# Recognition of a DUF4313 domain by an antibody Fv

The target is a DUF4313 domain-containing protein from the Terrabacteria group, and the sequence used here may be a single domain of it. Its binding site consists mainly of strands and loops, with a small contribution from a helix.

Target sequence: MKESIGNFKGDNLYLTVASYQNNKRIYVGVDTEEESYADLTINLTDLMIPDEDYIFVNGDMTRDLRNFLEEKGIISESIETYQYNMGKYDMVQVDFDLLKQYDPDGFKDFKETKSKDMEI

The binder is an antibody Fv, made of heavy-chain and light-chain variable domains.

Starting design: VH: EVQLVQSGAEVKKPGESLKISCKGSGYDITYLPIGWVRQMPGKGLEWMGFINAQTSRINYAPSFQGQVTISADKSISTAYLQWSSLKASDTAMYYCAREVYLKFVRTSDSWGQGTLVTVSS VL: DIQMTQSPSSLSASVGDRVTITCRASQSISNKLAWYQQKPGKAPKLLIYAASYLESGVPSRFSGSGSGTDFTLTISSLQPEDFATYYCQQSYSLPWTFGQGTKVEIK

All structures and binding outcomes are computed, and none has been checked by experiment. Residues are numbered sequentially along each chain, not by an antibody numbering scheme. Each design is compared with the incumbent, the best design up to that point.

In the starting model, heavy-chain CDR-H1 rests against the target loop bearing Met48 and Pro50. CDR-H2 faces target Glu80 and Tyr82, while CDR-H3 spans the surface around target Gln93.

## The CDR-H3 and CDR-H2 contacts

The heavy-chain Lys103Asn variant looks, in prediction, like a worse binder than the incumbent. Lys103, in CDR-H3, forms a salt bridge with target Asp97. Asparagine is shorter and neutral, so loss of that pairing is a likely cause, although the variant cannot be placed reliably on the target. Lysine stays.

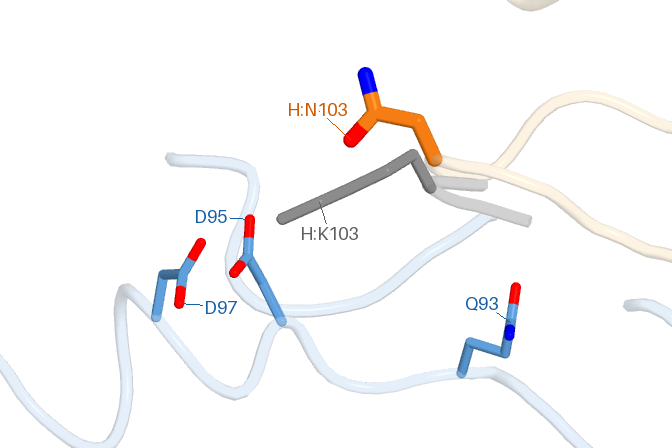
Heavy-chain Lys103Asn is shown near target Gln93, Asp95 and Asp97, with the old side chain gray, the new one orange and target residues blue. In every panel, a dashed line is a polar contact in that particular model; the discussion ignores those that don't recur across predictions.

The heavy-chain Gln54Arg variant shows much poorer predicted binding. Gln54, in CDR-H2, lies against the ring of target Tyr82. Arginine brings extra length and a positive charge that this spot may not accommodate, but there is no dependable model of the complex to confirm it. Glutamine is retained.

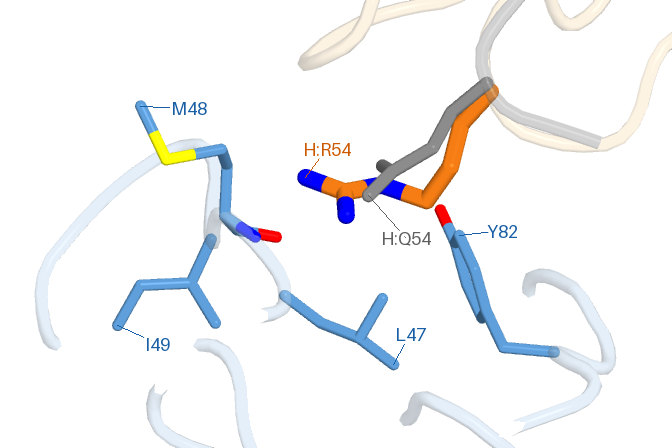
Heavy-chain Gln54Arg is overlaid on the earlier design's pose, beside target Leu47, Met48, Ile49 and Tyr82.

For heavy-chain Phe104Tyr, the prediction is this: it binds the target far worse. Phe104 is the most widely connected residue of CDR-H3, touching target Gly73, Ile75, Ser76, Gln93, Val94 and Asp95 and making a backbone hydrogen bond to Gln93. Tyrosine adds only a hydroxyl, yet the variant's position on the target becomes uncertain. A close fit around the nonpolar ring would explain this, and phenylalanine remains.

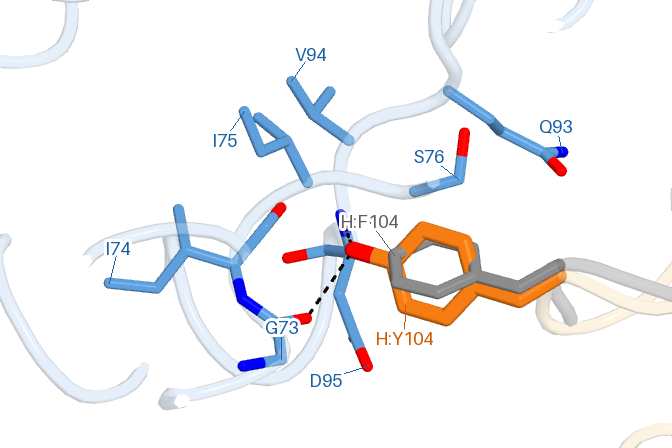
Heavy-chain Phe104Tyr is shown among target Gly73, Ile74, Ile75, Ser76, Gln93, Val94 and Asp95.

When heavy-chain Arg57Ser is introduced into the incumbent, predicted binding declines. Arg57, in CDR-H2, lies along target Glu80 and forms a salt bridge with it. The variant yields no trustworthy arrangement, but serine is probably too short to replace either contact. The substitution is dropped.

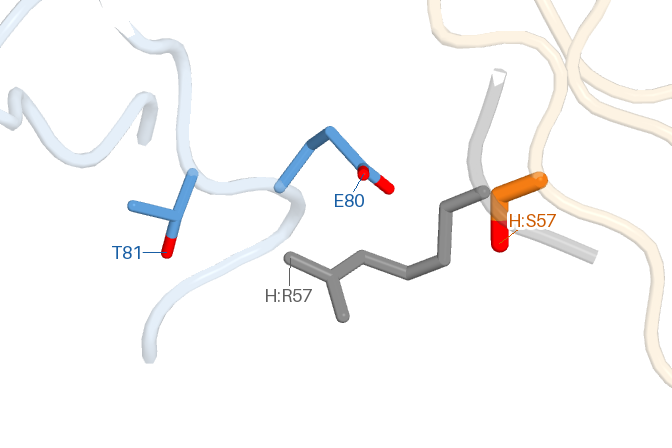
Heavy-chain Arg57Ser is shown next to target Glu80 and Thr81.

The heavy-chain Phe104His variant is predicted to be a far worse binder than the incumbent. Histidine keeps a flat ring, but a smaller and more polar one, which presumably fits less well between target Ile75 and Val94. Its contacts cannot be assigned with confidence. Together with the tyrosine result, this suggests that aromatic character alone is not enough, and Phe104 stays.

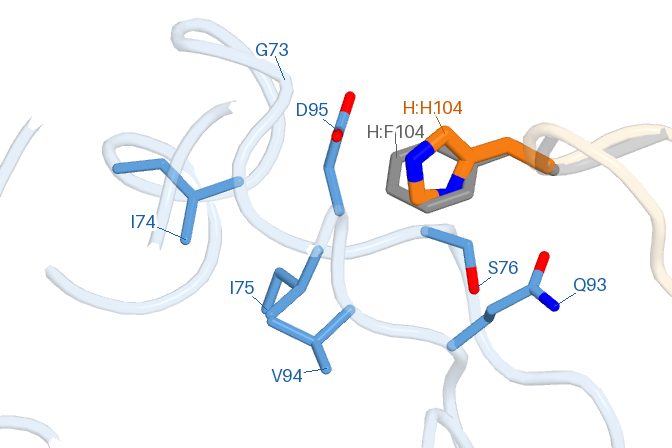
Heavy-chain Phe104His is superimposed on the earlier design's pose, with target Gly73 to Ser76 and Gln93 to Asp95.

The heavy-chain Leu102Glu/Lys103Arg variant shows poorer binding in the calculation. In the incumbent, Leu102 only grazes target Gln93, while Lys103 pairs with target Asp97. Arginine preserves the positive charge in a different shape, and glutamate brings a negative charge toward a region containing target Asp95 and Asp97. Either could be unfavorable. With two simultaneous changes and no reliable bound structure, the cause is unresolved, and neither is kept.

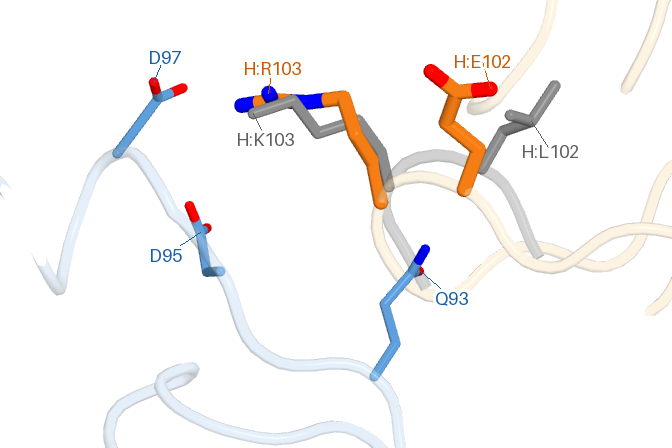
Heavy-chain Leu102Glu/Lys103Arg is laid over the earlier design's pose, near target Gln93, Asp95 and Asp97.

## CDR-H1 and the methionine–proline loop

With heavy-chain Tyr31Val, the design is expected to bind the target better. Tyr31 touches only target Met48, whereas valine touches both Met48 and Pro50. A compact, branched hydrocarbon plausibly settles against these nonpolar residues more easily than a long aromatic side chain does. This design becomes the incumbent.

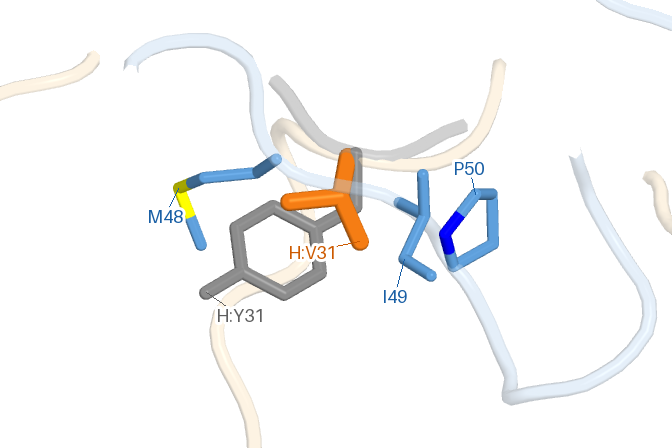
Heavy-chain Tyr31Val is shown beside target Met48, Ile49 and Pro50.

## CDR-H2 and the glutamate–tyrosine strand

When heavy-chain Thr55Ser is introduced into the incumbent, predicted binding improves greatly. Thr55 rests on target Glu80 and Tyr82, but its hydrogen bond to Glu80, present in the starting model, is absent from the incumbent. Serine makes that bond and keeps both packing contacts.

Nearby, heavy-chain Asn52 gains a hydrogen bond to target Glu80, and heavy-chain Gln54 comes into contact with target Met48. Removing threonine's methyl group may therefore let the whole loop seat more closely. Ser55 is carried forward.

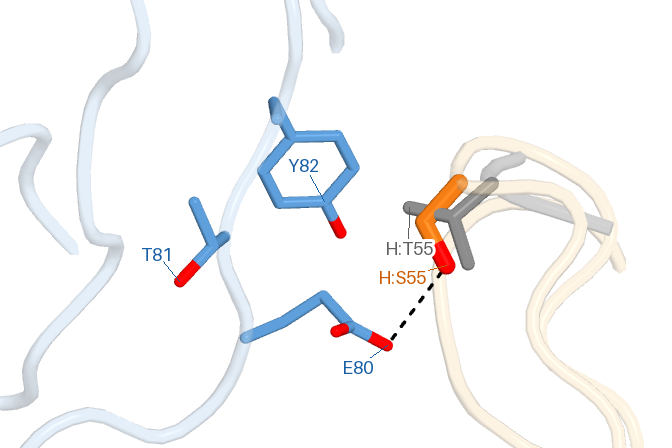
Heavy-chain Thr55Ser is shown against target Glu80, Thr81 and Tyr82.

The heavy-chain Ser55Lys variant looks like a much worse binder than the incumbent in the prediction. Lysine might seem a natural partner for target Glu80, but it removes the hydroxyl that bonds there, and no convincing complex emerges. The order of serine, then threonine, then lysine suggests that space matters more than complementary charge at this position. Serine is retained.

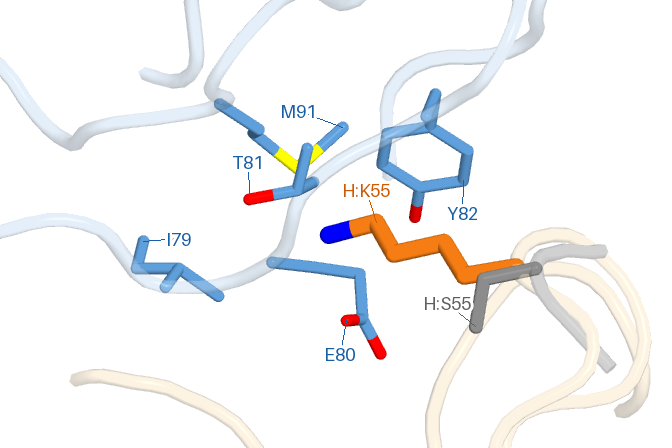
Heavy-chain Ser55Lys is overlaid on the earlier design's pose, with target Ile79, Glu80, Thr81, Tyr82 and Met91.

The heavy-chain Asn52Phe/Arg57Asn variant shows better predicted binding. Asn52 hydrogen-bonds to target Glu80 and Tyr82, and phenylalanine exchanges those bonds for packing against target Glu80 and Met91. At position 57, asparagine replaces the salt bridge to Glu80 with a hydrogen bond while still lying against it. Heavy-chain Gln54 also gains a hydrogen bond to target Tyr82.

Both target residues thus keep polar partners, and a nonpolar contact with methionine is added. Neither substitution is tested alone, so the gain belongs to the pair, which does show that the Glu80 salt bridge is dispensable in this setting. Both enter the incumbent.

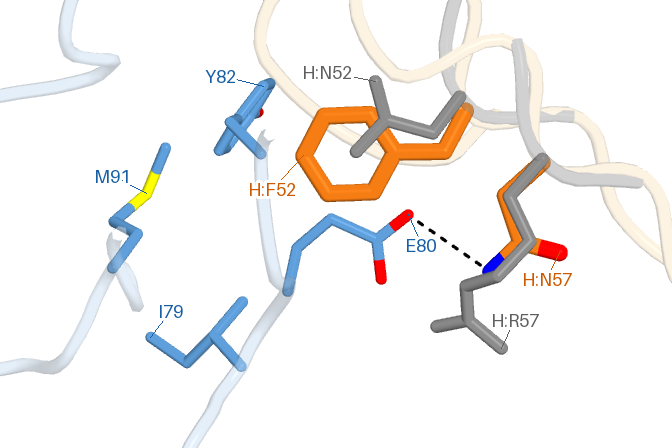
Heavy-chain Asn52Phe/Arg57Asn is shown with target Ile79, Glu80, Tyr82 and Met91.

## The aromatic residues of CDR-H3

For heavy-chain Tyr101Leu, the model's verdict is that it binds the target worse. Tyr101 makes backbone hydrogen bonds to target Tyr54 and Gln93 and packs against target Tyr54 and Ile79. Leucine preserves all of these and also touches Gln93, so the contacts do not explain the decline. A broad ring may simply cover this surface better. Tyrosine stays.

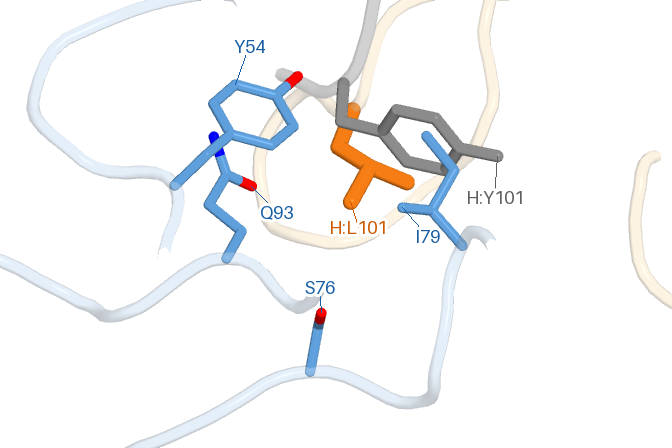
Heavy-chain Tyr101Leu is shown near target Tyr54, Ser76, Ile79 and Gln93.

When heavy-chain Phe104Tyr is introduced into the present incumbent, computed binding declines. This time the complex can be modelled, and tyrosine forms hydrogen bonds to the backbone of target Gly73, Ile74 and Asp95. However, it gives up phenylalanine's packing against Gly73 and Asp95 and the backbone hydrogen bond to target Gln93. Heavy-chain Tyr101 also stops packing against target Tyr54.

The hydroxyl appears to find partners at the cost of displacing the loop. Phe104 is kept.

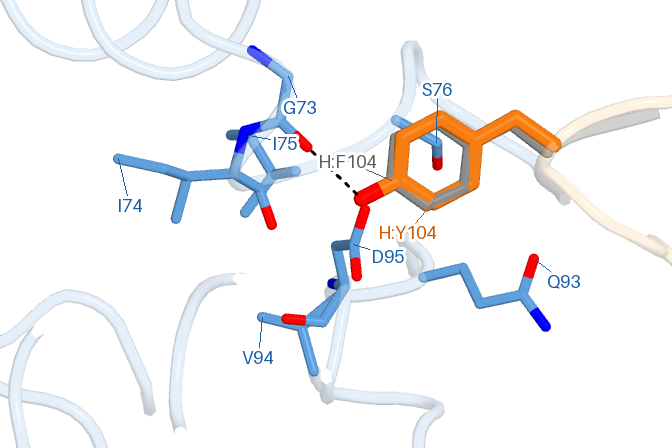
Heavy-chain Phe104Tyr is shown in the updated design, surrounded by target Gly73 to Ser76 and Gln93 to Asp95.

## The methionine contacts of CDR-H2 and CDR-H1

The heavy-chain Phe52Tyr variant is modelled as a worse binder than the incumbent. Tyrosine keeps the packing against target Glu80 and Met91 and adds a hydrogen bond to target Tyr82, so no lost contact accounts for the result. One possibility is that the new bond does not repay the cost of stripping water from the hydroxyl. Phenylalanine remains.

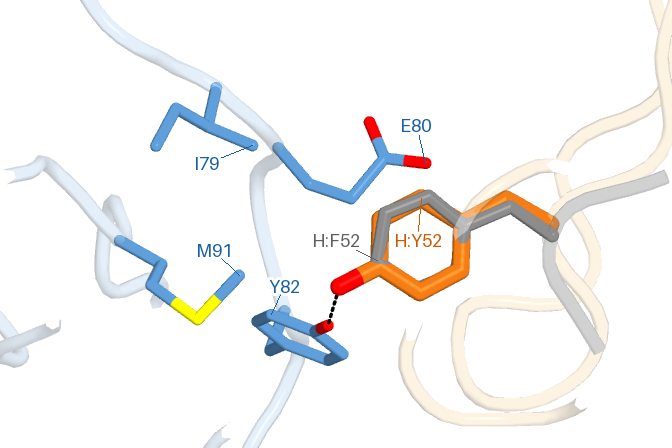
Heavy-chain Phe52Tyr is shown beside target Ile79, Glu80, Tyr82 and Met91.

The heavy-chain Val31Tyr variant shows poorer predicted binding. Restoring the original tyrosine keeps the contact with target Met48 but loses the one with target Pro50. This mirrors the earlier exchange and supports the same preference for valine, now with an altered CDR-H2 alongside. Val31 is retained.

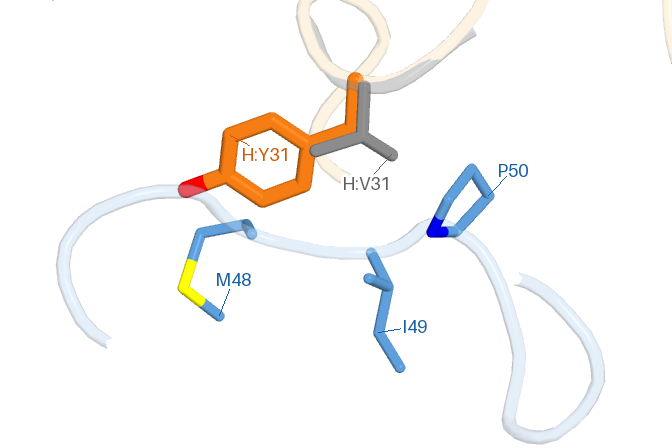
Heavy-chain Val31Tyr is shown next to target Met48, Ile49 and Pro50.

## The assembled interface

The best design overall carries heavy-chain Tyr31Val/Asn52Phe/Thr55Ser/Arg57Asn. It is predicted to bind far better than the starting design, although confidence in its modelled interface is only moderate.

Final design: VH: EVQLVQSGAEVKKPGESLKISCKGSGYDITVLPIGWVRQMPGKGLEWMGFIFAQSSNINYAPSFQGQVTISADKSISTAYLQWSSLKASDTAMYYCAREVYLKFVRTSDSWGQGTLVTVSS VL: DIQMTQSPSSLSASVGDRVTITCRASQSISNKLAWYQQKPGKAPKLLIYAASYLESGVPSRFSGSGSGTDFTLTISSLQPEDFATYYCQQSYSLPWTFGQGTKVEIK

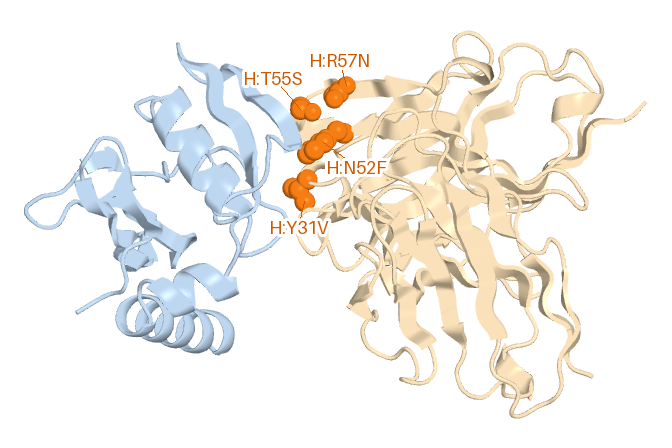
The whole final complex is shown with the target pale blue, the binder pale orange and the side chains that differ from the start as orange spheres.

## What the target asks of a binder

In CDR-H3, the predictions favor a nonpolar phenylalanine at heavy-chain position 104, between target Ile75 and Val94. They also favor tyrosine at 101, against target Tyr54 and Ile79, and lysine at 103, opposite target Asp97.

In CDR-H2, they favor a small hydroxyl side chain at heavy-chain position 55 for target Glu80, and glutamine at 54, which bonds to target Tyr82 and the backbone of Met48. Phenylalanine at 52, reaching target Met91, is favored jointly with asparagine at 57.

In CDR-H1, compact heavy-chain Val31 suits target Met48 and Pro50. Heavy-chain Leu32 touches target Pro50 and Tyr54, and light-chain Lys32 forms a salt bridge with target Glu77, though neither position is tested.

The predictions argue against long cationic side chains at heavy-chain positions 54 and 55, polar rings at 52 and 104, tyrosine's bulk at 31, and leucine at 101. They also disfavor serine at 57 and asparagine at 103. On this surface, an extra hydrogen bond seems to help only when the side chain making it also fits.